The target is a stress-response A/B barrel domain-containing protein from Clonostachys.

Target sequence: MAANQHVYHIILIKTKPSTTSIQIDEWAAVAKSNVGKIPGLLSSRIGTPQAPLSTARTKGYEVGVVMIFESAQALADFGKNPIHELSAKLSKEFAEDRLAFDFFDMPLSC

Starting binder sequence: SKYAKEDLDLIWDIRGVLVLVLREVYKPSDEEKKERFEKVYAMTPEEKYNFMLSFIAENEKETFELLKIFYGKETVERVRELVEEFKQ

Every structure and every conclusion about binding here is a computational prediction, not a measurement.

Once binder isoleucine 69 is changed to arginine, the predicted interaction is undermined. In the starting design, our reference, Ile69 in helix 4 only grazes target Pro82. With Arg69 the binder cannot be placed reliably, so the cause is unclear.

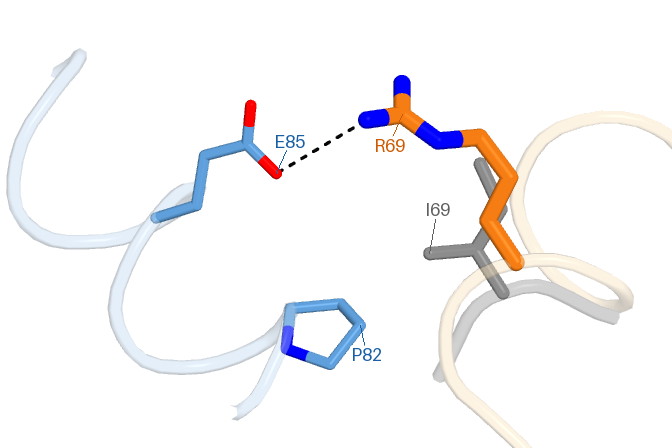
Isoleucine 69 to arginine near target Pro82 and Glu85, with the old side chain gray, the new one orange and target residues blue. The close-ups each come from a single predicted structure, whose polar contacts are dashed; the discussion ignores those that don't recur across predictions.

Calculations indicate that lysine 33 to tyrosine strongly disfavors complex formation. Lys33, in binder helix 2, forms a salt bridge with target Glu26. Tyrosine has no positive charge to offer, and no dependable pose emerges.

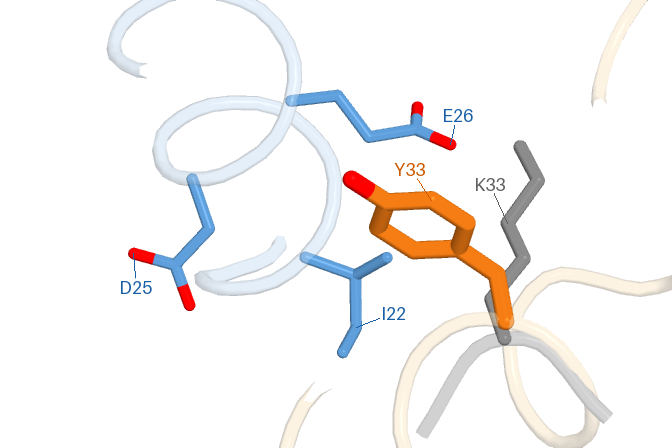
Lysine 33 to tyrosine, overlaid on the reference pose beside target Ile22, Asp25 and Glu26.

The lysine 33 to leucine variant is predicted to be far less able to bind. Leucine suits a helix but cannot pair with target Glu26, and the pose is again uncertain.

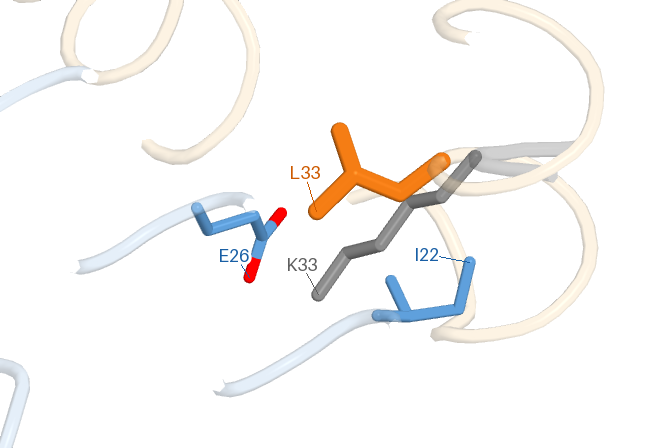
Lysine 33 to leucine, overlaid on the reference pose beside target Ile22 and Glu26.

Consider lysine 33 to valine, which is expected to worsen binding greatly. This design also lacks a reliable pose. Aromatic, medium and short side chains fare alike, suggesting that the missing charge matters more than size.

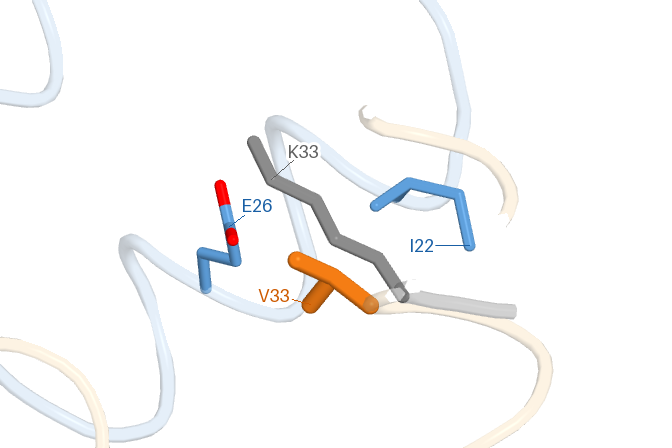
Lysine 33 to valine, overlaid on the reference pose near target Ile22 and Glu26.

For the binder carrying threonine 75 to tyrosine, modelled association is disfavored relative to the reference. Neither side chain at this helix 5 position touches the target consistently, so contacts do not explain the result.

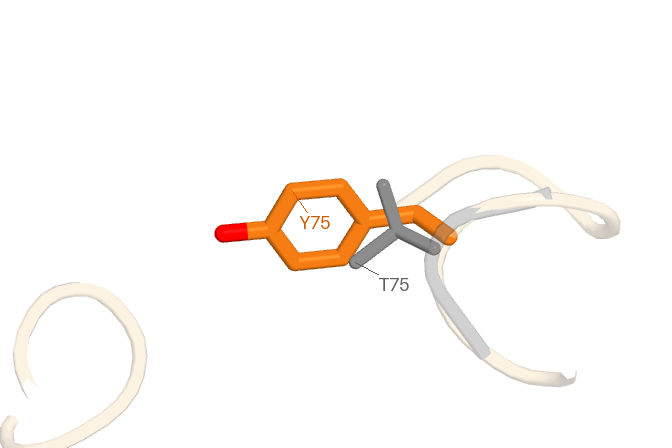
Threonine 75 to tyrosine, with the old binder overlaid on the new pose and no target residue close enough to draw.

With leucine 20 changed to tyrosine, the computed interaction weakens. Leu20, in binder helix 1, rests against target Val30 and Leu90. Tyr20 yields no trustworthy pose, perhaps because its ring is too bulky for this hydrophobic patch.

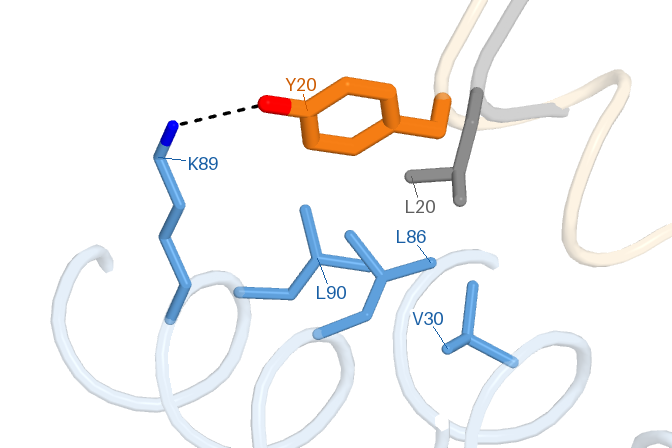
Leucine 20 to tyrosine among target Val30, Leu86, Lys89 and Leu90.

Our calculations suggest that phenylalanine 70 to methionine strongly favors complex formation. Phe70, in helix 4, lies against target Ile83 and Leu86. Met70 instead meets target Val30 and Ser33, and its backbone hydrogen-bonds to that of Asn34. Binder Arg15 gains a salt bridge with target Asp25, and binder Tyr41 reaches target Ile22. Target Leu90 exchanges binder Leu20 for Val19. A flexible side chain may let the whole binder settle better than a rigid ring does. This design becomes the reference.

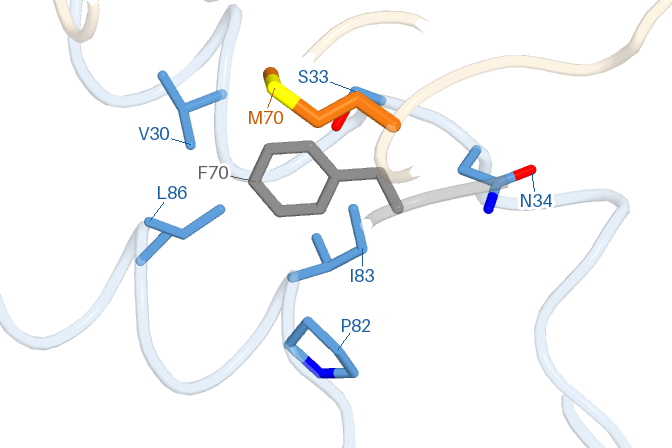
Phenylalanine 70 to methionine with target Val30, Ser33, Asn34, Pro82, Ile83 and Leu86.

The alanine 4 to serine edit is expected to leave the binder less able to bind. This loop position has no lasting target contact before or after. Binder Tyr41 loses its packing against target Glu26, but the link to the edit is unexplained.

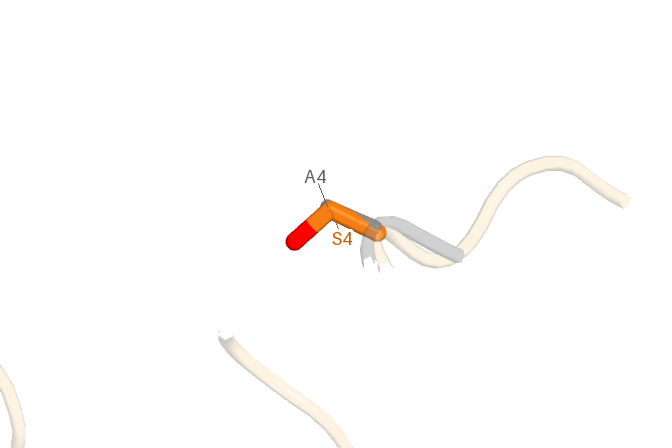
Alanine 4 to serine, with no target residue near enough to show.

Take lysine 33 to methionine, which sharply worsens predicted binding. In the current reference, binder Lys33 pairs with target Glu93. Met33 is similarly long but uncharged, and holds no steady contact. Binder Tyr41 also leaves target Glu26, and binder Met70 loses its hydrogen bond to Asn34. Length alone appears insufficient.

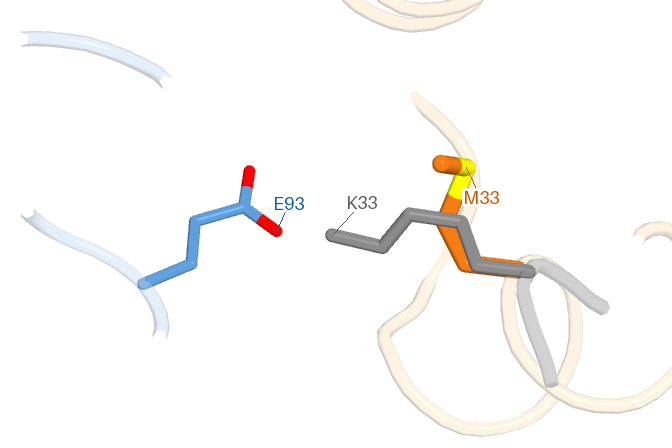
Lysine 33 to methionine beside target Glu93.

With arginine 15 changed to tyrosine, predicted association falls far below the reference. Arg15, in binder helix 1, forms a salt bridge with target Asp25 and lies against Ala29. Tyr15 gives no reliable pose, plausibly because a neutral ring cannot replace that charge pair.

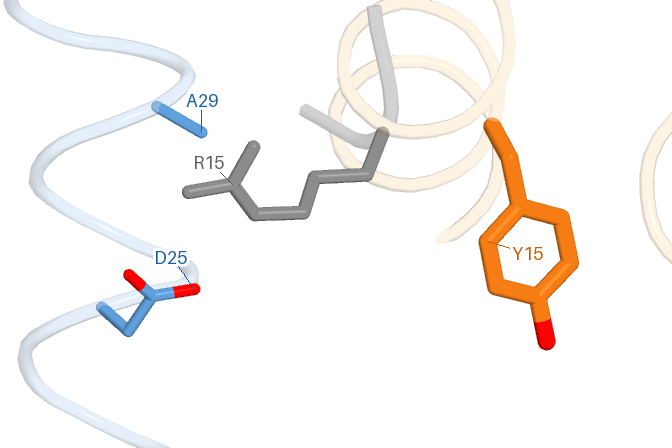
Arginine 15 to tyrosine, overlaid on the reference pose beside target Asp25 and Ala29.

Once leucine 20 becomes alanine, the modelled interaction is severely undermined. Binder Leu20 sits against target Val30 and Leu86, whereas Ala20 only brushes Leu86. The binder shifts, and its Tyr41 leaves target Glu26. A methyl group seems too small to fill this space.

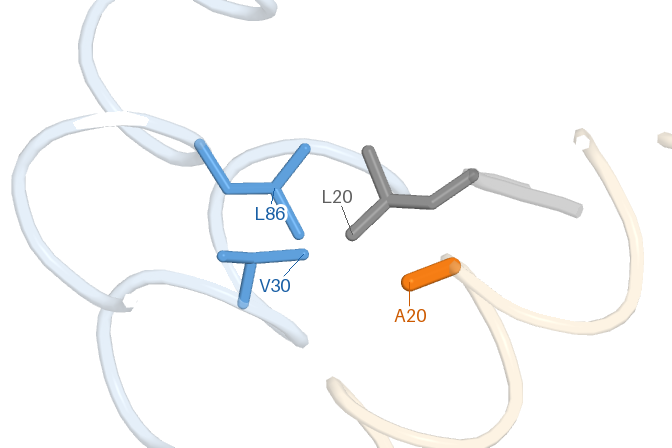
Leucine 20 to alanine near target Val30 and Leu86.

Calculations indicate that leucine 20 to phenylalanine heavily disfavors the complex. The ring keeps target Val30 and Leu86 and adds Lys89 and Leu90. However, binder Arg23 loses target Leu90, Tyr41 loses target Glu26, and Met70 loses its bond to target Asn34. Taken with tyrosine and alanine, this suggests that leucine's size fits best, with extra bulk disturbing other contacts.

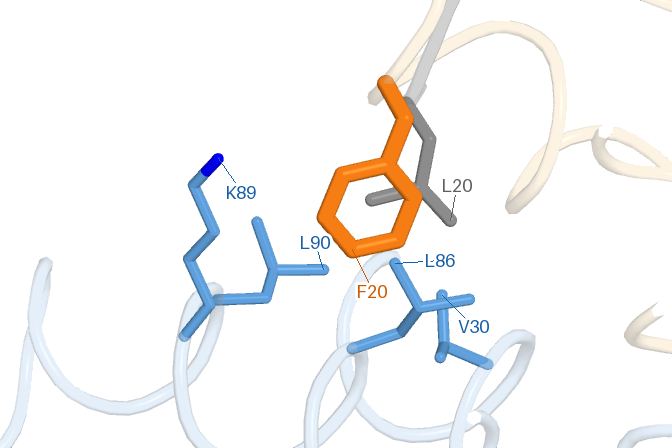
Leucine 20 to phenylalanine among target Val30, Leu86, Lys89 and Leu90.

The tyrosine 71 to glutamine variant is predicted to bind less well. Tyr71, in a binder loop, packs against target Ser33, while Gln71 hydrogen-bonds to that residue's backbone. Binder Asp13 and Gly16 gain backbone hydrogen bonds to the same serine, and binder Val19 moves from target Leu90 to Val30. The salt bridges from binder Arg15 and Lys33 disappear, a loss the new bonds apparently cannot offset.

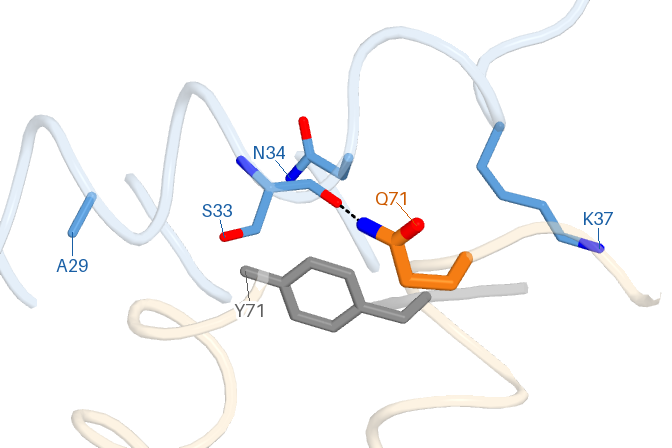
Tyrosine 71 to glutamine with target Ala29, Ser33, Asn34 and Lys37.

Consider arginine 23 to glutamine, which greatly worsens computed binding. Arg23, in binder helix 1, lies along target Leu90 and forms a salt bridge with Glu93. Gln23 offers only a neutral hydrogen bond to Glu93. Binder Leu20 slides from target Val30 to Leu90, and Met70 loses target Ser33 and Asn34, although binder Leu66 reaches target Leu86. Polarity seems a poor substitute for charge.

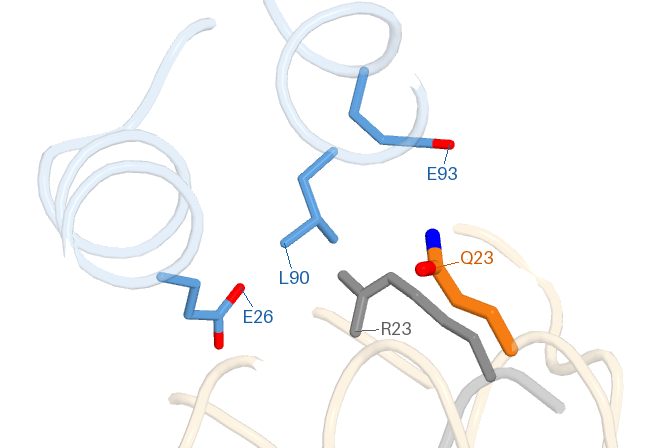
Arginine 23 to glutamine near target Glu26, Leu90 and Glu93.

For the binder carrying arginine 23 to isoleucine, predicted association is strongly disfavored. Ile23 touches target Glu93 without pairing with its charge. Binder Leu20 trades target Val30 for Lys89 and Leu90, and Met70 again loses target Ser33 and Asn34. A new salt bridge from binder Glu24 to target Lys89 does not compensate. Both replacements suggest that arginine helps hold the binder in register.

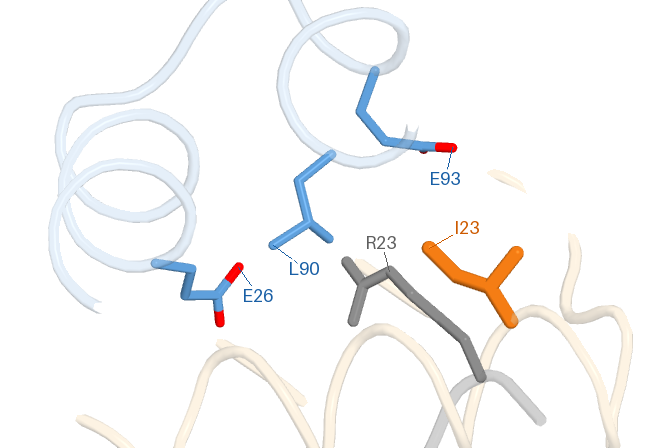
Arginine 23 to isoleucine near target Glu26, Leu90 and Glu93.

Once phenylalanine 37 becomes glycine, the predicted interaction is strengthened. Phe37, in helix 2, presses against target Ile22 and Glu26, which Gly37 scarcely touches. New packing joins binder Leu20 to target Leu90, binder Lys33 to target Glu93, and binder Leu66 to target Leu86. Glycine usually destabilizes helices, but removing the ring may let the surfaces sit closer. This design, which retains Met70, becomes the reference.

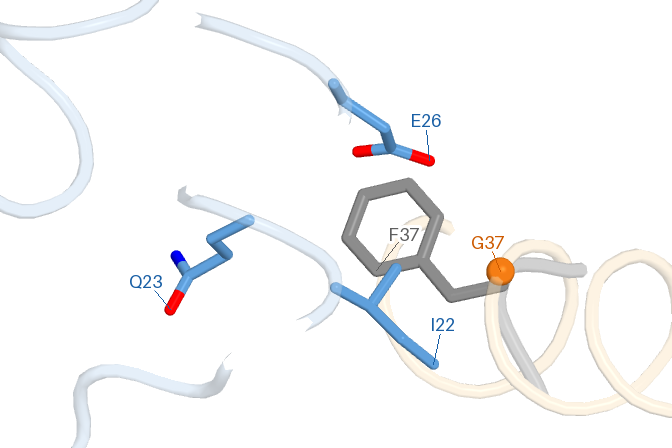
Phenylalanine 37 to glycine beside target Ile22, Gln23 and Glu26.

Our calculations find glutamate 38 to leucine about neutral toward complex formation. Glu38, in binder helix 2, skims target Ile22, and Leu38 packs against it. The hydrophobic match brings no evident gain, so the reference stays.

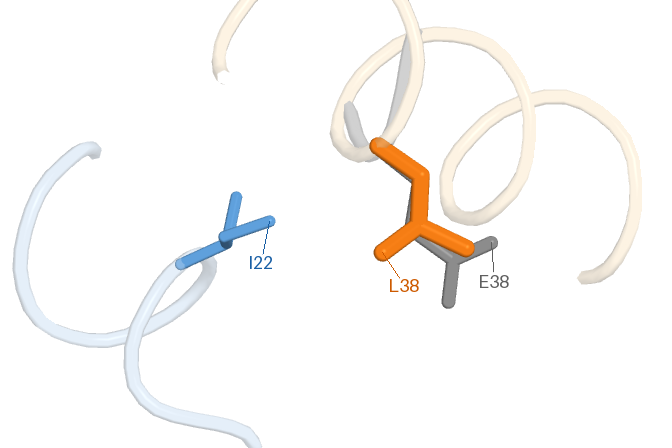
Glutamate 38 to leucine beside target Ile22.

The lysine 33 to leucine edit, now made alongside Met70 and Gly37, is expected to leave the binder less able to bind. Lys33 both packs and pairs with target Glu93, whereas Leu33 makes no lasting contact. Binder Arg23 shifts its packing from target Leu90 to Glu93, and Met70 leaves target Ser33. The penalty is milder than before, but charge still seems to matter.

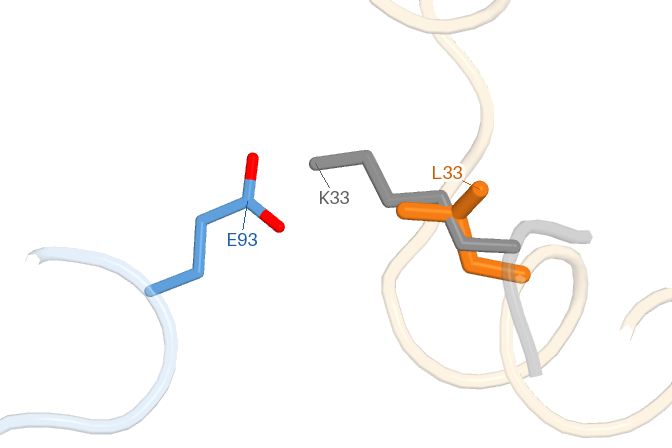
Lysine 33 to leucine beside target Glu93.

The best design carries phenylalanine 70 to methionine and phenylalanine 37 to glycine. It is predicted to bind far better than the start, with a confidently modelled interface.

Its sequence: SKYAKEDLDLIWDIRGVLVLVLREVYKPSDEEKKERGEKVYAMTPEEKYNFMLSFIAENEKETFELLKIMYGKETVERVRELVEEFKQ

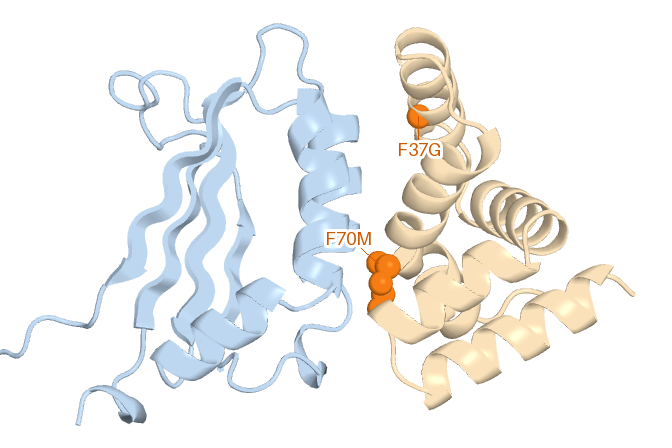
The whole complex, with the target pale blue, the binder pale orange and the changed positions as orange spheres.

Against this target, the predictions favor positive charges facing its acidic helical residues: binder Arg15 with target Asp25, Arg23 with target Glu26 and Glu93, and Lys33 with target Glu93. Every uncharged replacement tried at these positions lowers predicted binding.

They also favor moderately sized hydrophobic side chains over the target's Val30, Leu86 and Leu90. Binder Leu20 touches that whole patch, supported by Val19 and Leu66, while flexible Met70 spans target Val30, Ser33 and Leu86 and bonds to the Asn34 backbone. Around it, binder Ile69 rests on target Pro82, Tyr71 meets target Ser33 and Lys37, and Tyr41 covers target Ile22, Asp25 and Glu26.

The models argue against phenylalanine at binder positions 37 and 70, rings or alanine at 20, arginine at 69 and glutamine at 71. An added local contact is no guarantee of better predicted binding, especially when it costs salt bridges or packing elsewhere.